Designing an antibody Fv against a CheY-like receiver domain

The target was CheY, or a CheY-like receiver domain, from Cyclonatronum: MRFEVLVIDDDQITLMLHKTLVSRAGLHNDAKKFLNGKLALDHIIENDADDIAYLALLDINMPVMDGWGFMDGYLAANLKSKLYVVMITSSVDNPDRERAESYPMVIDYFTKPVVKEQVAKLSEHEAIKPLLSA

The starting Fv, numbered sequentially along each chain: VH: EVKLVESGGGLVAPGGSLKLSCAASGFNFEYFFMSWVRQTPEKRLEWVAYIFPAIEVTYYPDTVKGRFTISRDNAKNTLYLQMSSLKSEDTAIYYCIRISVKRNYWGQGTTLTVSS VL: DVLMTQTPLSLPVSLGDQASISCRSSQTIELLNPNGSLEWYLQKPGQSPKLLIYRVSNRASGVPDRFSGSGSGTDFTLKISRVEAEDLGVYYCFQRYNNPFTFGGGTKLEIK

This is the structural model for those sequences.
Amino acid sequence: MRFEVLVIDDDQITLMLHKTLVSRAGLHNDAKKFLNGKLALDHIIENDADDIAYLALLDINMPVMDGWGFMDGYLAANLKSKLYVVMITSSVDNPDRERAESYPMVIDYFTKPVVKEQVAKLSEHEAIKPLLSA
Amino acid sequence: EVKLVESGGGLVAPGGSLKLSCAASGFNFEYFFMSWVRQTPEKRLEWVAYIFPAIEVTYYPDTVKGRFTISRDNAKNTLYLQMSSLKSEDTAIYYCIRISVKRNYWGQGTTLTVSS
Amino acid sequence: DVLMTQTPLSLPVSLGDQASISCRSSQTIELLNPNGSLEWYLQKPGQSPKLLIYRVSNRASGVPDRFSGSGSGTDFTLKISRVEAEDLGVYYCFQRYNNPFTFGGGTKLEIK
């Protein structure tokens, strides 16, 4: 199973920060950066296969295609790949958490600012841990 | 409090048409996947239709595909099921459902009877 | 279509008994697929169905721990460790893995 980490945020500084955190937490050495949901979704669709899994650190509020649109597009495309999502939010707003319950790929939530300890804990997640030993 | 209230059921002759409505309240309707499920007089449960929150993606089983159309009006917080070419086997209680992974909310149902 | 076959069709019990309900699918249910789910519902008389178990073994909110789900491949089981009066009704399994999504035929849990 091939494994890619995607960092998705409309702010270039935030993308570099999250990519760095992913590497320093030992999760992945070459996370791919995307400025919006559309670019990330196009990447997943263009590379779809039954032997790849993605972990996306996904910001919700983005131009062009927001985080909800990214997840809707993934579900609608009926792809062969596996997708796991950590949602990144600036608040613990209850409507976003209730909405996220409809998205089976969502495995966790991080409140900004994201710190190394949050990212490092993903290595222990039952869906992610097998992907790291491959 | 999540509330789903179906309406529009009734008695229809075979070949007829009917539109069901489901009024939703107590949540942000536009955020959620919605579905219709029916229960036959024999108590069998059958999935009928599924619709995405904000995009026009819909799914149907072959038994109703081409005859039934699920739709939603997010401004009015209302889910619809337009049914045509009705058959006796479409006789059932129709439930409106808000779908998520860990929990579902079901309405009380509205009854369609298709009879000569 | 994925056929879901439930057994038994009727399950008479005494209060306090253990109950076991079987659901067999005509095709394998993929447990690691995040978009797939094997669910159990209870419909009490005069009510709409309510979700008990999702993704084979996870209890929905408010569901007592006397309910447990298990299984893999094509064979799935709902167990009730000590049946209470509020548990009586019709139980349905449901797969949301393959279009079309399909229910089992139901199992009526009733007092002997």

All structures and binding effects here are computed predictions that only experiments could confirm.

Round 1. Heavy R103->K + light L32->T. The arginine formed a salt bridge with target E101, and the leucine grazed target K82 and Y84. The pair was predicted to be neutral, so the starting design remained the incumbent. T32 rested against K82, while K103 made no lasting contact, suggesting that the bridge was dispensable or its loss was offset.

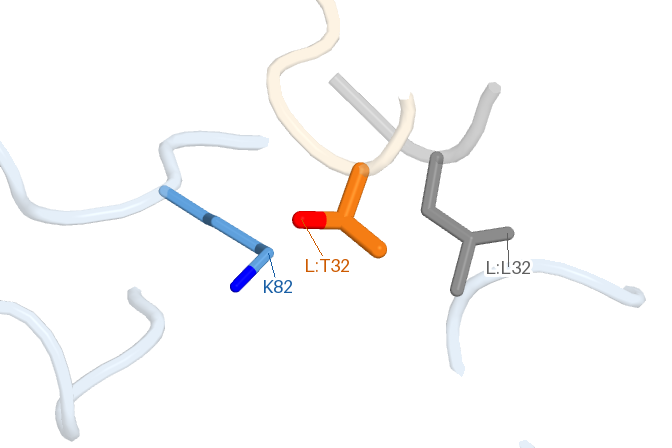
Light L32->T beside target K82, with the old side chain gray, the new one orange and the target blue. Here and below, any dashes link polar atoms that lie close in one sampled model; the text follows the consensus of the predictions, so the two can differ.

Round 2. Heavy P53->G + heavy S100->D + light E30->D + light R55->T. On the target, P53 brushed D72 and Y103, S100 lay against E101 and S102, E30 skimmed K82, and R55 hydrogen-bonded to the P104 backbone. The predicted effect was strongly negative. No reliable binding geometry emerged. An aspartate beside target E101 may have been repelled, but no swap could be blamed alone.

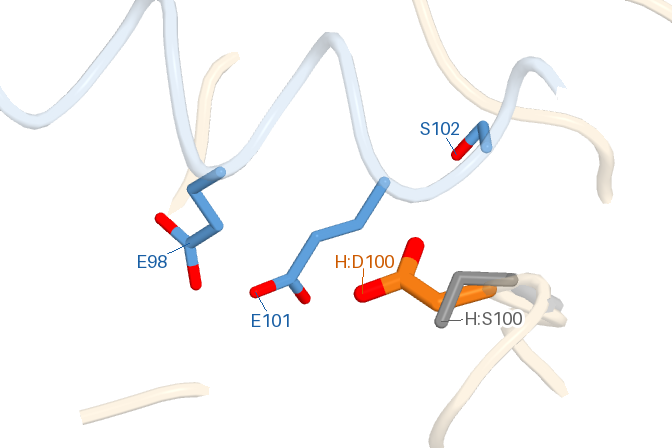
Heavy S100->D, overlaid on the incumbent's pose, with target E98, E101 and S102.

Round 3. Light E30->D + light N99->H. E30 only skimmed target K82, and N99 had no stable partner. These swaps were expected to help, and both entered the incumbent. D30 formed a salt bridge with K82, while H99 made no steady contact. The shorter acid plausibly placed its charge better, though it was not tested alone.

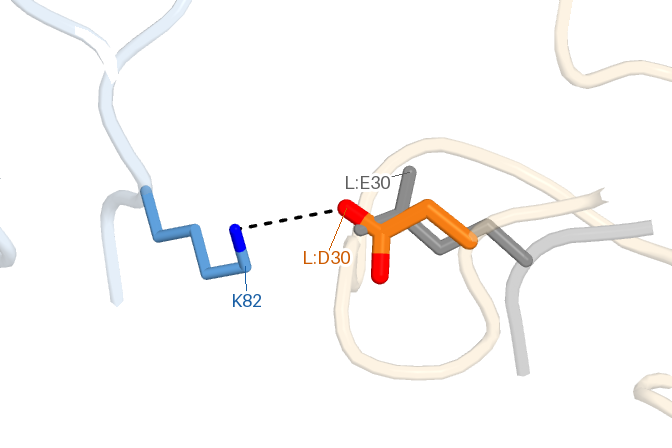
Light E30->D with target K82.

Round 4. Light D30->W + light N35->W. D30 held the bridge to target K82, and N35 leaned on target L75. This combination was expected to hurt badly. W35 still reached L75, but W30 had no partner, and heavy I99 lost its backbone hydrogen bond to target S102. Lost charge pairing and added bulk were both plausible causes.

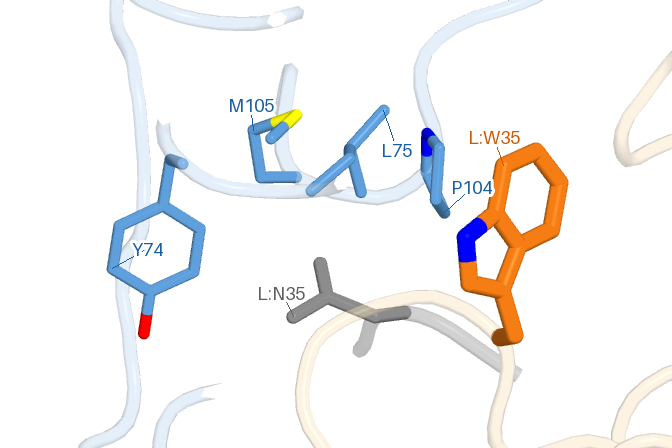
Light N35->W with target Y74, L75, P104 and M105.

Round 5. Heavy A54->V + heavy I55->L + heavy S100->G + light R96->K. I55 touched target D72 and S100 touched target E101 and S102, while A54 and R96 had no regular contacts. The set was predicted to be beneficial, and all four were carried forward. V54 met target W68, and both V54 and L55 lay against D72 and hydrogen-bonded to it through their backbones. G100 only brushed S102, and K96 stayed unengaged. A closer fit around D72 may have outweighed the backbone bonds lost at heavy I99 and V101.

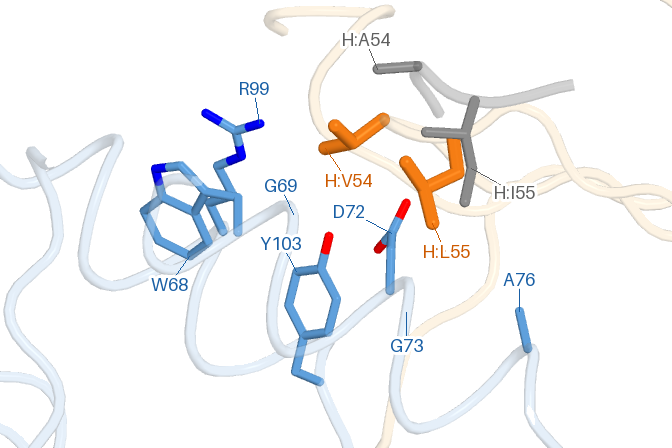
Heavy A54->V + heavy I55->L near target W68, D72, A76 and Y103.

Round 6. Heavy F33->I + light N35->D. Both old residues contacted target L75, and F33 also met target Y103. The prediction was strongly deleterious, and the complex could not be modelled with confidence. Removing an aromatic ring from this hydrophobic patch, or putting a charge beside it, could have been responsible.

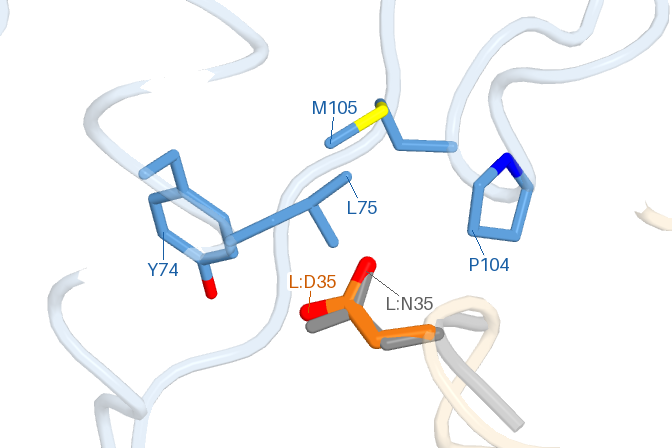
Light N35->D with target Y74, L75, P104 and M105.

Round 7. Heavy F32->H + heavy F52->M. F32 covered target E98, R99 and S102, and F52 covered target D72, L75 and A76. Here the predicted effect was negative. M52 kept the same partners, whereas H32 traded its packing for a hydrogen bond to S102. That made position 32 the likelier culprit.

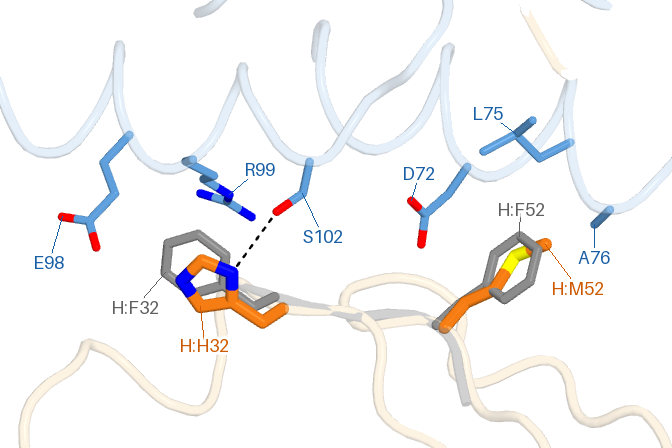
Heavy F52->M + heavy F32->H with target D72, L75, A76, E98, R99 and S102.

Round 8. Heavy Y31->N + heavy P53->V. Y31 rested on target R99, and P53 on target D72. Together the swaps were expected to hurt severely, even though N31 gained hydrogen bonds to R99. V53 hardly reached D72, and heavy L55 lost its backbone bond there. Proline's rigidity may have been holding this loop in shape.

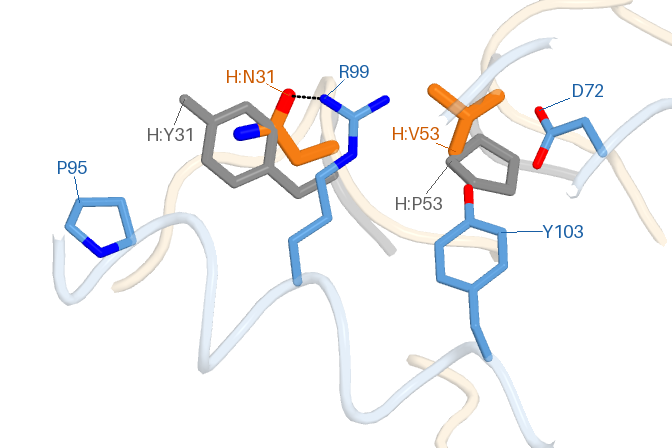
Heavy Y31->N + heavy P53->V with target D72, P95, R99 and Y103.

Round 9. Heavy F52->L + heavy L55->I. F52 spanned target D72, L75 and A76, while L55 touched and hydrogen-bonded to D72. Little change was predicted, and the incumbent stayed. L52 let go of L75 but kept its other partners. I55 preserved the bond, as suited an interaction made through the backbone.

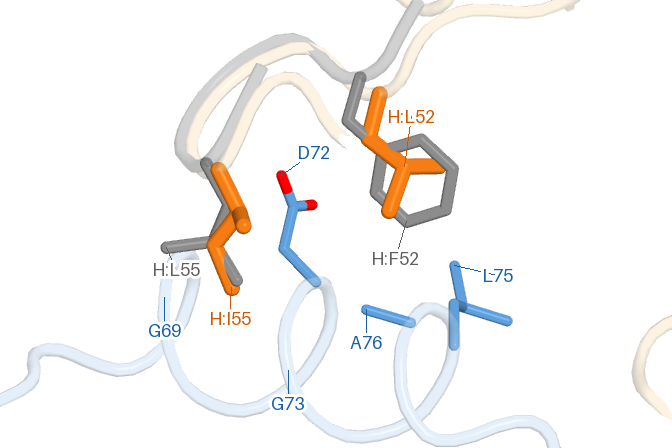
Heavy F52->L + heavy L55->I with target D72, L75 and A76.

Round 10. Heavy N28->S + heavy P53->L. N28 grazed target P95, and P53 sat against target D72. The predicted effect was sharply negative. Neither new residue held the target, and neighbouring heavy F52 and V54 lost contact with target D72 and W68, respectively. This again suggested a structural role for the proline.

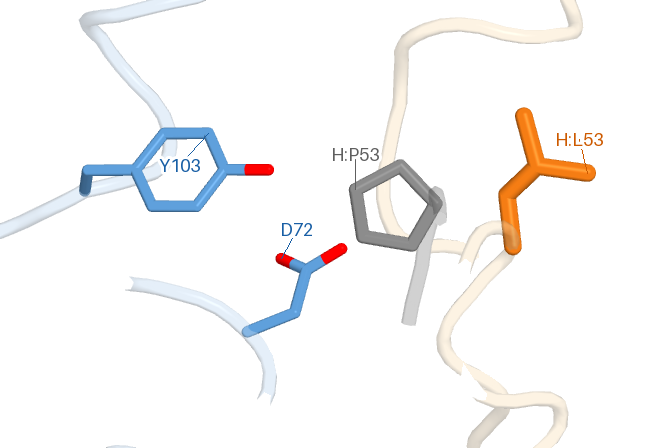
Heavy P53->L with target D72 and Y103.

Round 11. Light L31->K + light P100->I. Neither old residue touched the target consistently. The predicted effect was positive, and both swaps joined the incumbent. The new residues made no steady contact either. Heavy I99 and V101 regained backbone bonds to target S102 and E101, while heavy P53 and V54 lost some packing. Any benefit was presumably indirect, and the contacts did not explain it.

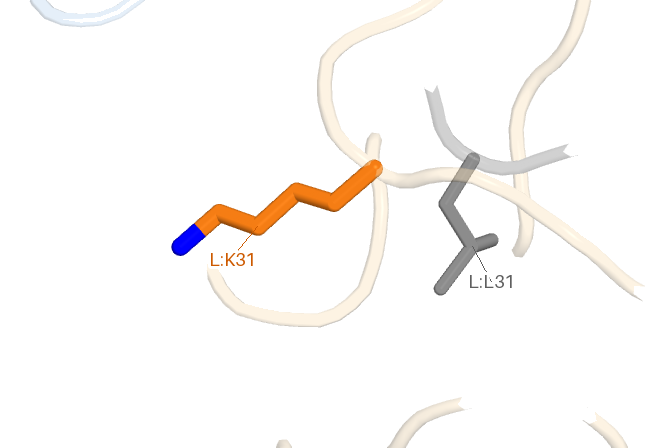
Light L31->K, with no target residue close enough to draw.

Round 12. Heavy Y31->Q + heavy F52->N + heavy V101->T + light P34->L. On the target, Y31 touched R99, and F52 touched D72, L75 and A76. V101 shared a backbone bond with E101 and met P104, while P34 nestled against Y84, P104 and M105. The set was predicted to be highly deleterious, leaving no credible docked structure. More polar side chains at hydrophobic contacts, or a reshaped light loop, might have accounted for this.

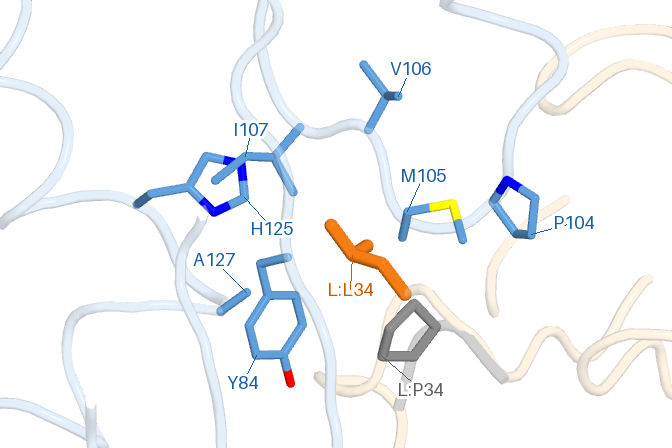
Light P34->L near target Y84, P104 and M105.

Round 13. Heavy R98->Y + light R55->Y. R98 formed a salt bridge with target E98, and R55 hydrogen-bonded to the target P104 backbone. These swaps were expected to hurt. Y98 bonded to target E101 instead, and Y55 merely brushed P104. Uncharged tyrosines probably substituted poorly for arginines facing a carboxylate and a backbone carbonyl.

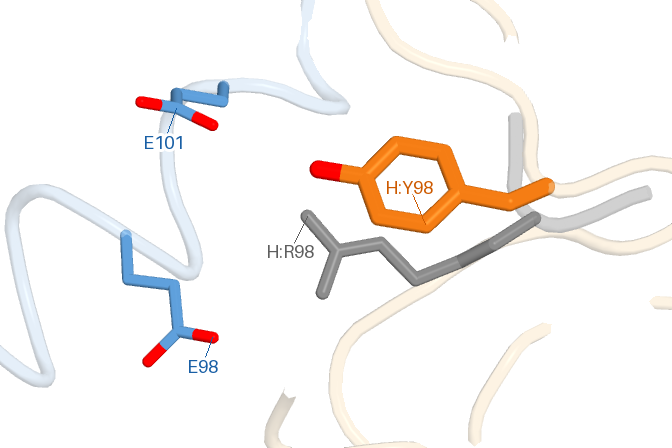
Heavy R98->Y with target E98 and E101.

Round 14. Heavy E30->G + heavy F52->L. E30 had no stable partner, and F52 lay across target D72, L75 and A76. The predicted effect was about neutral, so neither was kept. G30 remained unengaged and L52 retained those contacts, suggesting that an aliphatic side chain could replace the ring.

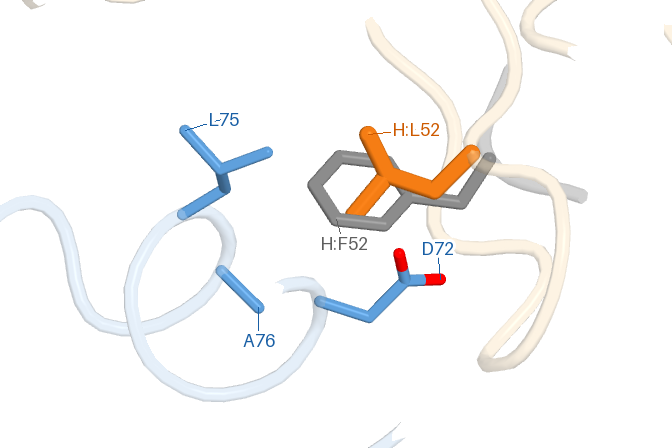
Heavy F52->L with target D72, L75 and A76.

Round 15. Heavy F52->L + light N98->G. F52 occupied the same patch, and N98 touched and hydrogen-bonded to target N78. Modelled binding scarcely changed, and the incumbent stood. L52 held target L75 and A76, while G98 lost N78, so that polar contact appeared to contribute little.

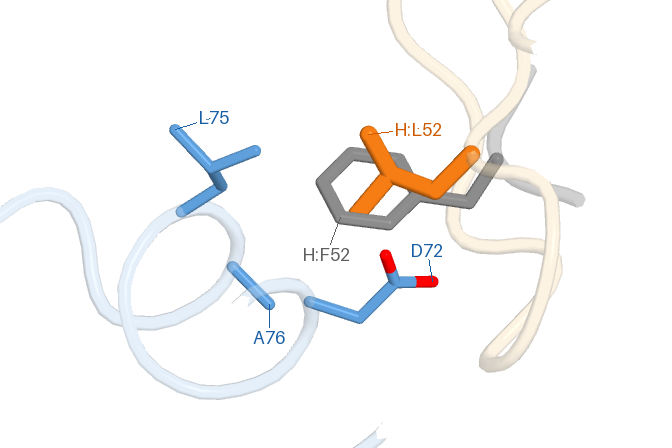
Heavy F52->L beside target D72, L75 and A76.

Round 16. Heavy F32->T + light N35->T. F32 lay against target E98 and R99, and N35 hydrogen-bonded to the target S81 backbone. The pair was predicted to be deleterious. Both threonines made only glancing contacts, and the bridge from heavy R98 to target E98 disappeared. The phenyl ring may have supported that bridge, though the lost S81 bond could also have mattered.

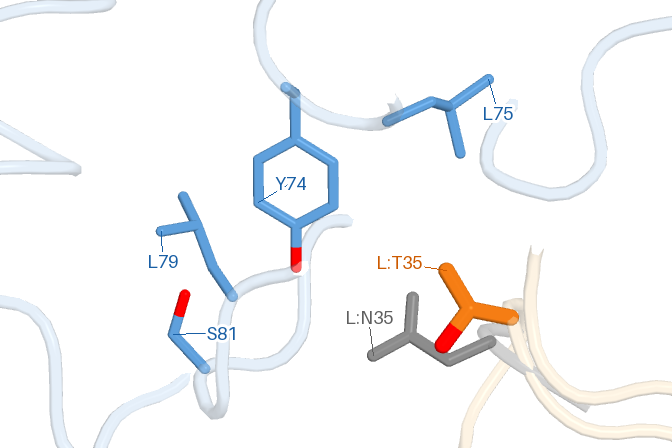
Light N35->T with target Y74, L75, L79 and S81.

The best design came from round 11 and was predicted to bind far better than the start. It carried heavy A54->V + heavy I55->L + heavy S100->G + light E30->D + light L31->K + light R96->K + light N99->H + light P100->I.

Its sequence was: VH: EVKLVESGGGLVAPGGSLKLSCAASGFNFEYFFMSWVRQTPEKRLEWVAYIFPVLEVTYYPDTVKGRFTISRDNAKNTLYLQMSSLKSEDTAIYYCIRIGVKRNYWGQGTTLTVSS VL: DVLMTQTPLSLPVSLGDQASISCRSSQTIDKLNPNGSLEWYLQKPGQSPKLLIYRVSNRASGVPDRFSGSGSGTDFTLKISRVEAEDLGVYYCFQKYNHIFTFGGGTKLEIK

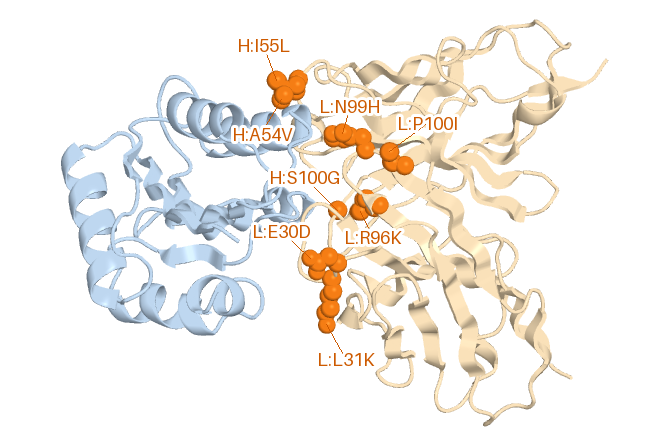
The final complex, with the target pale blue, the binder pale orange and side chains that differ from the start as orange spheres.

The predictions favored hydrophobic packing flanked by matching charges, although swaps always came in groups, so individual roles remained inferences. Heavy F32 suited target E98 and R99, heavy F33 suited target L75 and Y103, and light P34 fitted against target Y84, P104 and M105. Target L75 and A76 accepted phenylalanine or leucine at heavy 52. Around target D72, the favored loop kept heavy P53, followed by aliphatic residues at 54 and 55.

Among polar contacts, the predictions favored light D30 opposite target K82, heavy R98 opposite target E98, and light N35 and R55 bonding to the target backbone at S81 and P104. The side-chain contacts of heavy R103 and light N98 seemed more expendable.

Every variant that replaced heavy Y31, F32, F33 or P53, or light N35 or R55, was predicted to bind worse. The predictions also argued against an acid at heavy 100, near target E101, and against giving up aromatic packing merely to gain a hydrogen bond.